Side-chain changes in a minibinder against a bacterial cyclic nucleotide-binding domain-containing protein

Target sequence: MADLKTREVKKDEILIHAGEADNDLYRVESGKFLAFHVTGSRIDPIKVCEPGKFLGTLRFFLDIKRVLYFVALEDSTVTIIPGDQMKEQFPPWLANIGKSLSAKILDNIKLITNVGVKRKGELMSPLSIEEQRHFFGLIKKD

Starting binder sequence: DDSKKFDKKRKKDLIEFLDVLIEEIKEIAKDPKKVPDPDNYIKLFELIANAFEELAEFLPGDDEEIEKLLKKLEKLIKKFRKKVKKKIKKKK

All structures here are models, and every effect on binding is a prediction drawn from them rather than a measurement.

Trial 1. L59->M changed a binder loop residue that only grazed target K120 and G121. The prediction was essentially unchanged, and the starting design remained the baseline. M59 made no lasting contact with the target, so its flexible side chain probably had little to contribute.

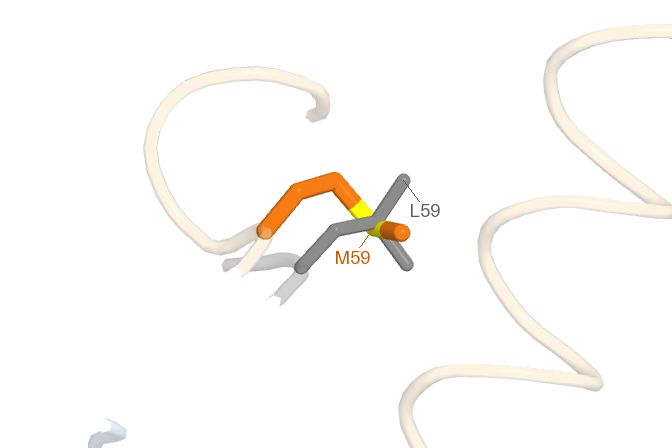
L59->M, with the old side chain gray and the new one orange; target residues, blue in the close-ups, are too distant to be drawn here. The close-ups each come from a single predicted structure, whose polar contacts are dashed; the text goes by what most predictions agree on, which may be fewer bonds.

Trial 2. Y41->F + L47->F altered two residues in binder helix 2. Y41 had rested on target P91, and L47 on a hydrophobic patch formed by target L25, F54, F60, F61 and F90. The predicted effect was negative, and the pair was dropped. The binder could no longer be placed with confidence. A rigid ring at 47 may have crowded the patch, but the loss of the Y41 hydroxyl could also have mattered.

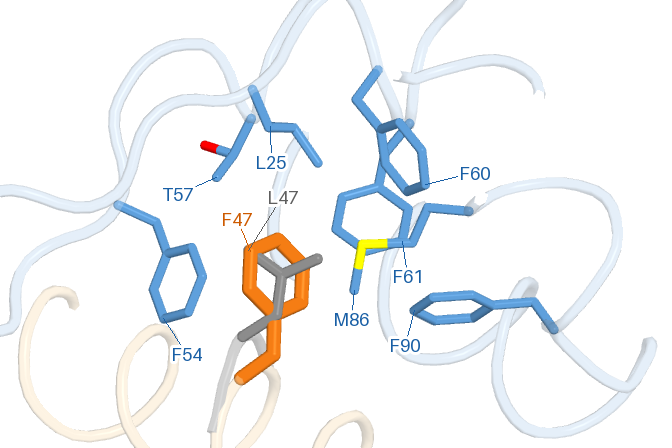
L47->F with target L25, F54, T57, F60, F61, M86 and F90.

Trial 3. L59->I put a β-branched side chain in place of the loop leucine that brushed target K120 and G121. It came out level with the baseline in the prediction and was not kept. Like methionine, isoleucine found no steady partner on the target.

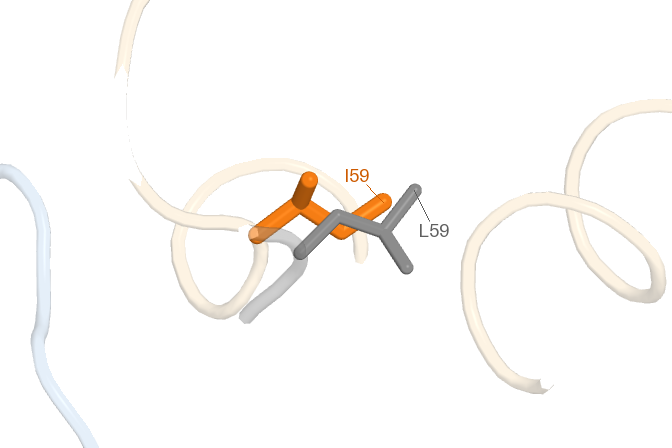
L59->I, with no target residue near enough to be shown.

Trial 4. L59->F introduced an aromatic ring at the same position, on the fringe of target K120 and G121. The computed effect was neutral, and the baseline stood. F59 did not settle against the target, although binder E57 gained a salt bridge to target K53. Hydrophobic shape seemed to matter little at this loop position.

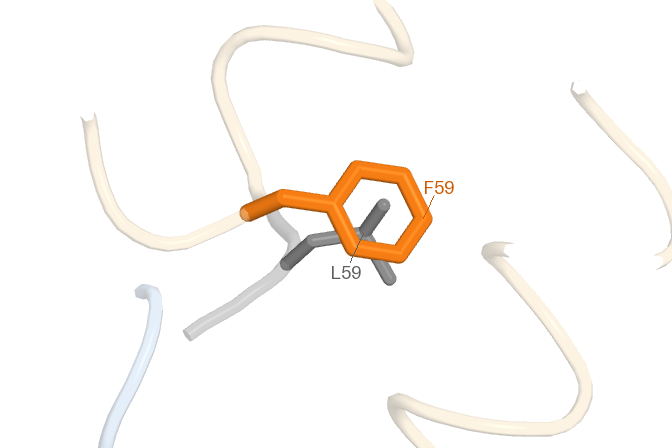
L59->F, with no target residue within drawing range.

Trial 5. L55->W enlarged a helix 2 residue that lay against target K104 and I105. The variant was expected to bind about as well as the baseline and was set aside. W55 touched target L101 and K104. Binder E57 gained salt bridges to target K47 and K53, while binder E46 lost its packing on target F54, and binder E54 its packing on target K47. Gains and losses may have cancelled.

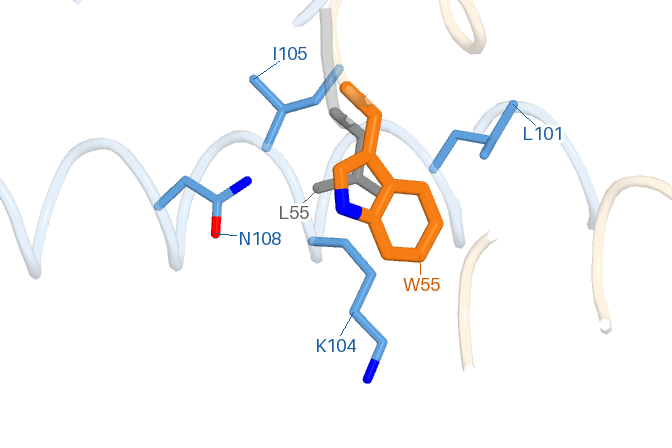
L55->W with target L101, K104, I105 and N108.

Trial 6. N50->T replaced a helix 2 asparagine that sat on F54, in a target strand. The change was computed to be unfavorable and was discarded. T50 leaned on target K53 instead, and binder E46, I48 and F52 lost contact with target F54, F90 and I97, respectively. Branching close to the backbone at this position may have disturbed how the helix was seated.

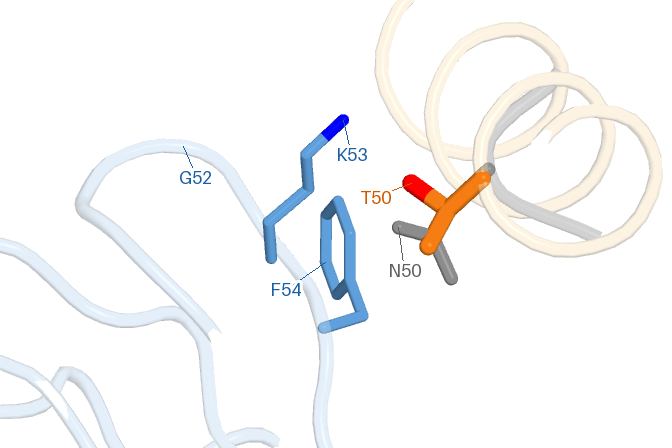
N50->T with target G52, K53 and F54.

Trial 7. F58->Y + P60->Y placed tyrosines at the end of helix 2 and in the following loop. Binder F58 had packed against target N108 and I112, whereas P60 barely reached target K120 and G121. The pair came out behind in the prediction and was not retained. No reliable binding arrangement emerged. An added hydroxyl at 58 or the loss of proline's backbone constraint could have been responsible, but the two were not separated.

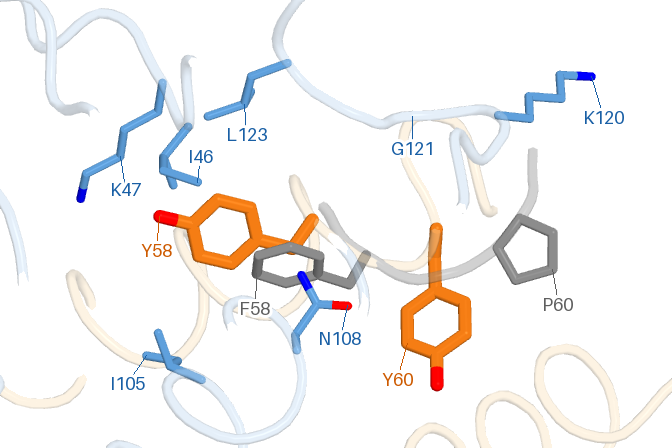
F58->Y + P60->Y with target residues including I105, N108, K120, G121 and L123.

Trial 8. V20->I lengthened a helix 1 residue in marginal contact with target I97. No clear difference was predicted, so the baseline was kept. I20 also only skimmed target I97, suggesting that one more carbon was too little to create useful packing.

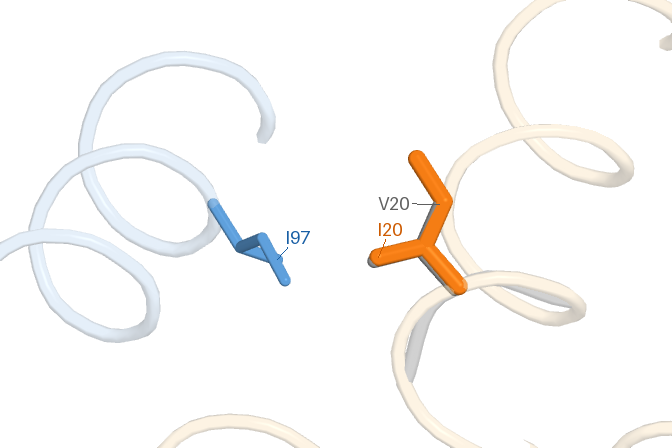
V20->I with target I97.

Trial 9. A51->L enlarged a helix 2 residue whose methyl group touched target L101. The predicted effect was strongly positive, and this design became the baseline. L51 kept that contact and reached target T57, F61, G98 and I105, while binder N50 gained packing on target K53. Leucine probably filled a largely hydrophobic hollow between target helices that alanine had left vacant, with the absence of a side chain on target G98 helping to make room.

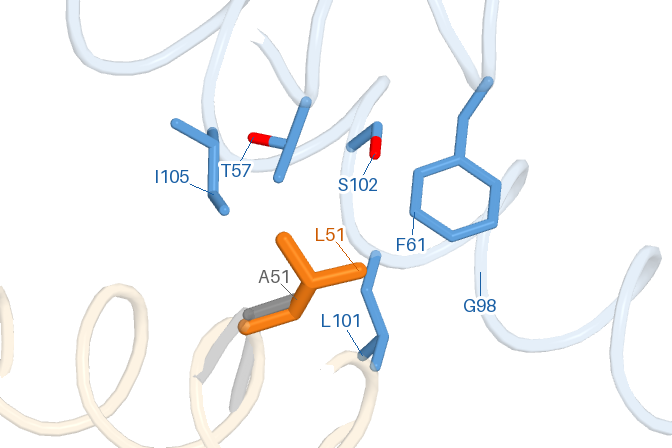
A51->L with target T57, F61, G98, L101, S102 and I105.

Trial 10. L55->H put a polar ring in place of the leucine lying on target K104 and I105. The change was computed to be neutral and was not adopted. H55 preserved both contacts, and binder E57 formed a salt bridge with target K47. Together with the tryptophan result, this suggested a partly exposed position that accepts quite different side chains.

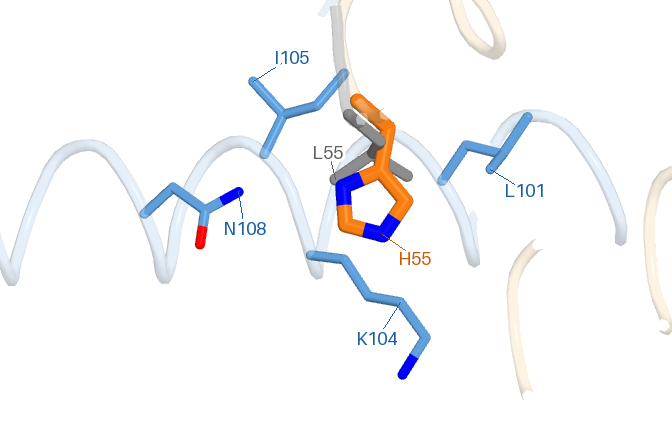
L55->H with target L101, K104, I105 and N108.

Trial 11. N50->D gave a negative charge to a binder residue that now packed on target K53 and F54 and hydrogen-bonded to the backbone of target G52. It came out neither ahead nor behind in the prediction, and asparagine stayed. D50 retained the packing but traded the hydrogen bond for a salt bridge to target K53. Elsewhere, target R119 lost a salt bridge with binder D7 and gained contact with binder F58. Unlike threonine, aspartate preserves asparagine's shape, which may explain why it was tolerated.

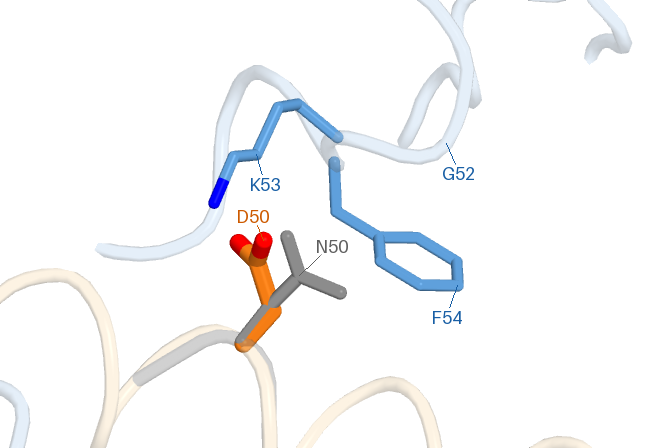
N50->D with target G52, K53 and F54.

Trial 12. F6->L removed a helix 1 ring that rested on target L111. Predicted binding stayed about the same, as did the baseline. L6 made only glancing contact with target L111 and R119, so the ring's packing had probably contributed little.

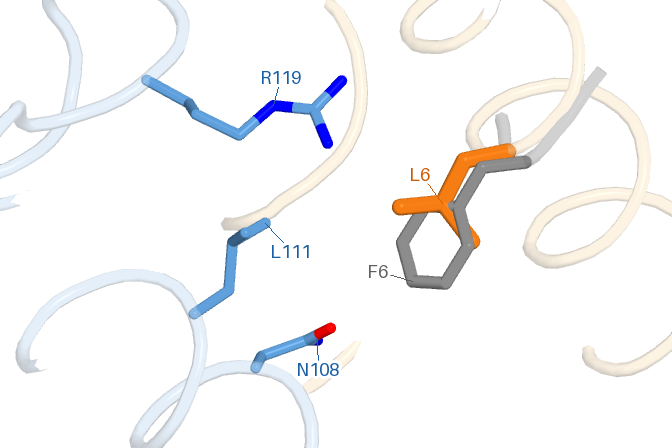
F6->L with target N108, L111 and R119.

Trial 13. F52->V shrank a helix 2 residue that packed against target I97 and L101. The variant was expected to be a stronger binder and became the new baseline. V52 touched only target L101, while binder L21 shifted from target W93 to I97. Removing the ring may have let the binder helices settle more comfortably against this target helix, although the contacts alone did not explain the gain.

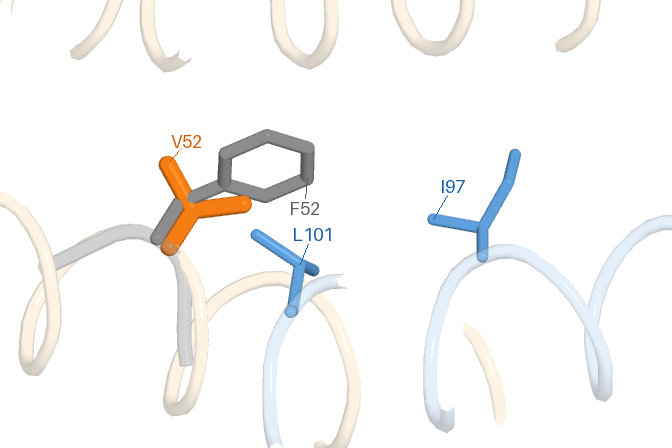
F52->V with target I97 and L101.

Trial 14. D7->S + L44->F combined changes in helices 1 and 2. Binder D7 had no stable target partner in this baseline, while L44 was nestled against target M86, F90 and L94. The pair was computed to be unfavorable and was dropped. S7 also lacked a partner. F44 added target Q89 and P91 to its contacts, and binder E46 gained target F54, but binder L21, N40 and L47 lost their packing on target I97, Q89 and F61, respectively. The larger ring may have pushed its neighbors off the surface, though an effect of D7->S could not be excluded.

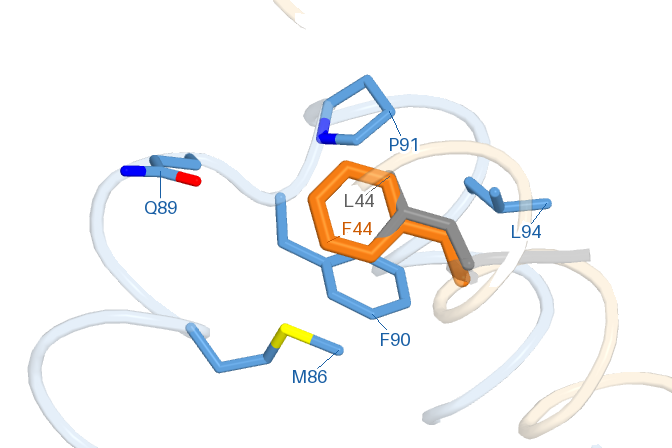
L44->F with target M86, Q89, F90, P91 and L94.

Trial 15. N40->I + L47->I changed two helix 2 residues. Binder N40 had packed on and hydrogen-bonded to target Q89, and L47 had lain against target F54, F61 and F90. The pair came out ahead in the prediction and was carried forward as the baseline. I40 gave up the hydrogen bond but packed on target M1 and Q89, while I47 kept the aromatic partners and added target L25 and M86. Binder E46 gained contact with target F54, binder I28 and F45 lost target W93, and binder N50 lost its bond to target G52. Broader nonpolar packing probably outweighed the losses, but neither change could be credited alone.

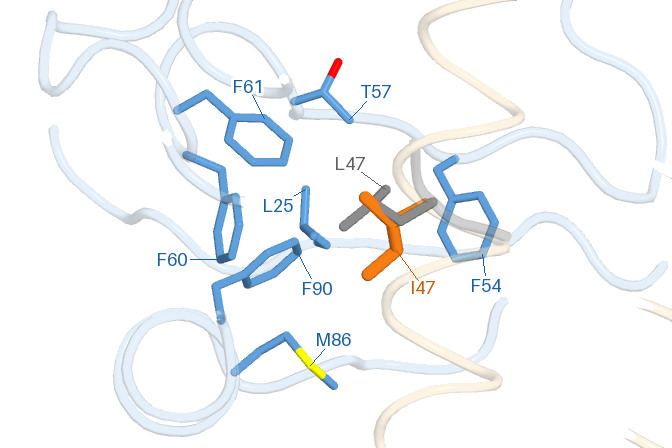
L47->I with target L25, F54, T57, F60, F61, M86 and F90.

Trial 16. K43->L removed the charge from a helix 2 residue touching target M86. The predicted effect was negligible, and lysine was retained. L43 packed on target F54 as well as M86. Binder F6 and F45 gained contact with target R119 and W93, respectively, and binder E46 formed a salt bridge to target R27. Why these additions brought no predicted benefit was unclear.

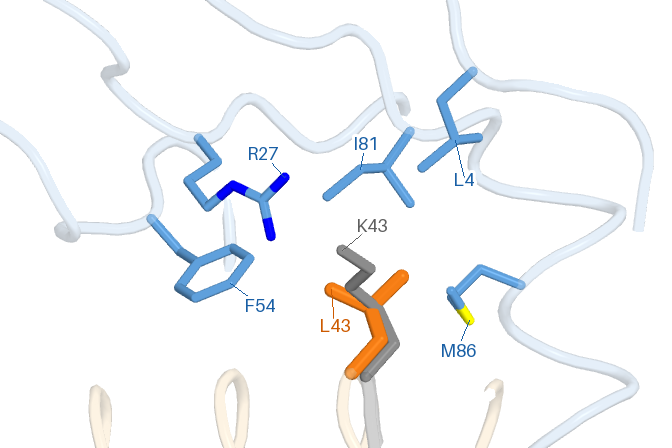
K43->L with target L4, R27, F54, I81 and M86.

Trial 17. L44->A shortened the helix 2 leucine, which now contacted target Q89, F90 and L94. The variant was expected to be a weaker binder and was not kept. A44 reached only target F90. Binder I28 and F45 gained target W93 and binder Y41 gained target L94, but binder D13, L21 and I47 lost their packing on target K104, I97 and L25, respectively. Alanine probably left a gap that this rearrangement could not make up for. With the phenylalanine trial, this suggested that leucine was about the size this site needs.

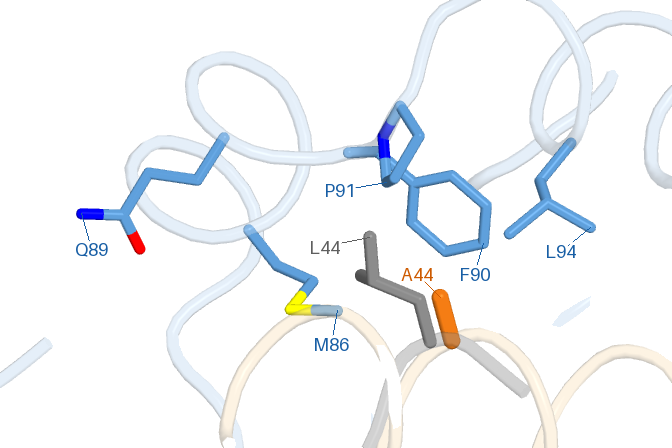
L44->A with target M86, Q89, F90, P91 and L94.

Trial 18. E46->Q neutralized a helix 2 residue resting on target F54. The computed result matched the baseline closely, and the change was not adopted. Q46 kept the contact, and binder E57 gained a salt bridge to target K47. The packing apparently did not depend on charge.

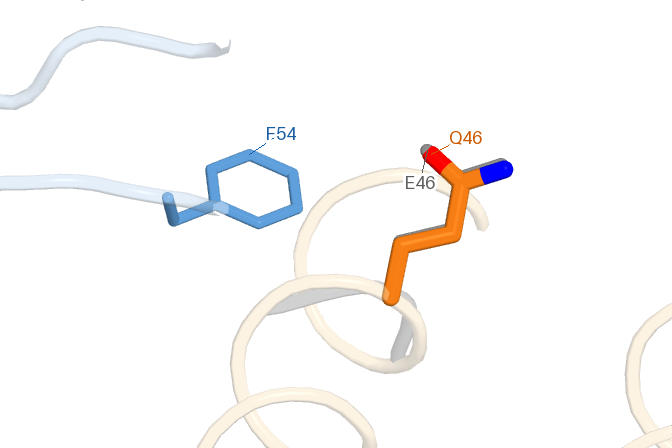
E46->Q with target F54.

The best design was that of trial 15, carrying N40->I + L47->I + A51->L + F52->V. It was expected to be a much stronger binder than the starting design, and its interface was modeled with confidence.

Final binder sequence: DDSKKFDKKRKKDLIEFLDVLIEEIKEIAKDPKKVPDPDIYIKLFEIIANLVEELAEFLPGDDEEIEKLLKKLEKLIKKFRKKVKKKIKKKK

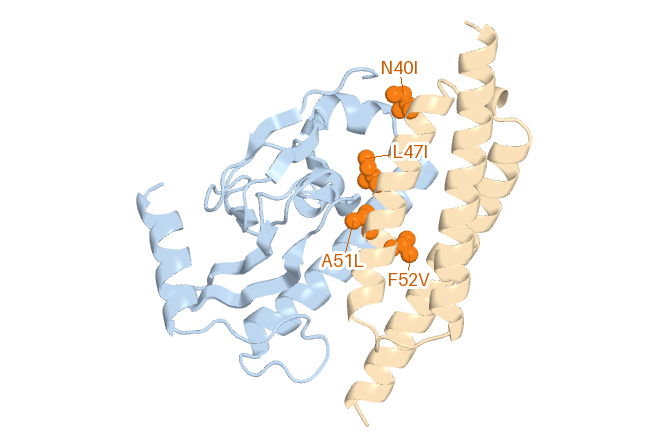
The final complex, with the target pale blue, the binder pale orange and side chains that differ from the start as orange spheres.

For this target, the predictions favored a binder helix 2 with well-fitted aliphatic side chains. The clearest preference was for leucine at binder position 51, between target T57, F61, G98, L101 and I105. They also favored leucine at 44, against target F90 and L94, and valine over phenylalanine at 52, beside target L101. Isoleucines at 40 and 47 were favored as a pair, the latter on the patch around target F54, F61 and F90. At 50, asparagine or aspartate suited the target strand at K53 and F54.

Around this core, binder I48 packed on target F61, F90 and L94, and binder F17 on target S100, L101 and K104. Binder D13, E53 and E54 formed salt bridges with target K104, K53 and K47, respectively. These residues were never varied, so their importance was untested.

The predictions argued against alanine at binder 44 or 51 and threonine at 50. Less certainly, since each was tried with another change, they disfavored phenylalanine at 41, 44 or 47 and tyrosine at 58 or 60. The changes tried at 6, 20, 43, 46, 55 and 59 made little difference. Overall, the models favored filling the hydrophobic center without crowding it, rather than adding contacts or salt bridges at its rim.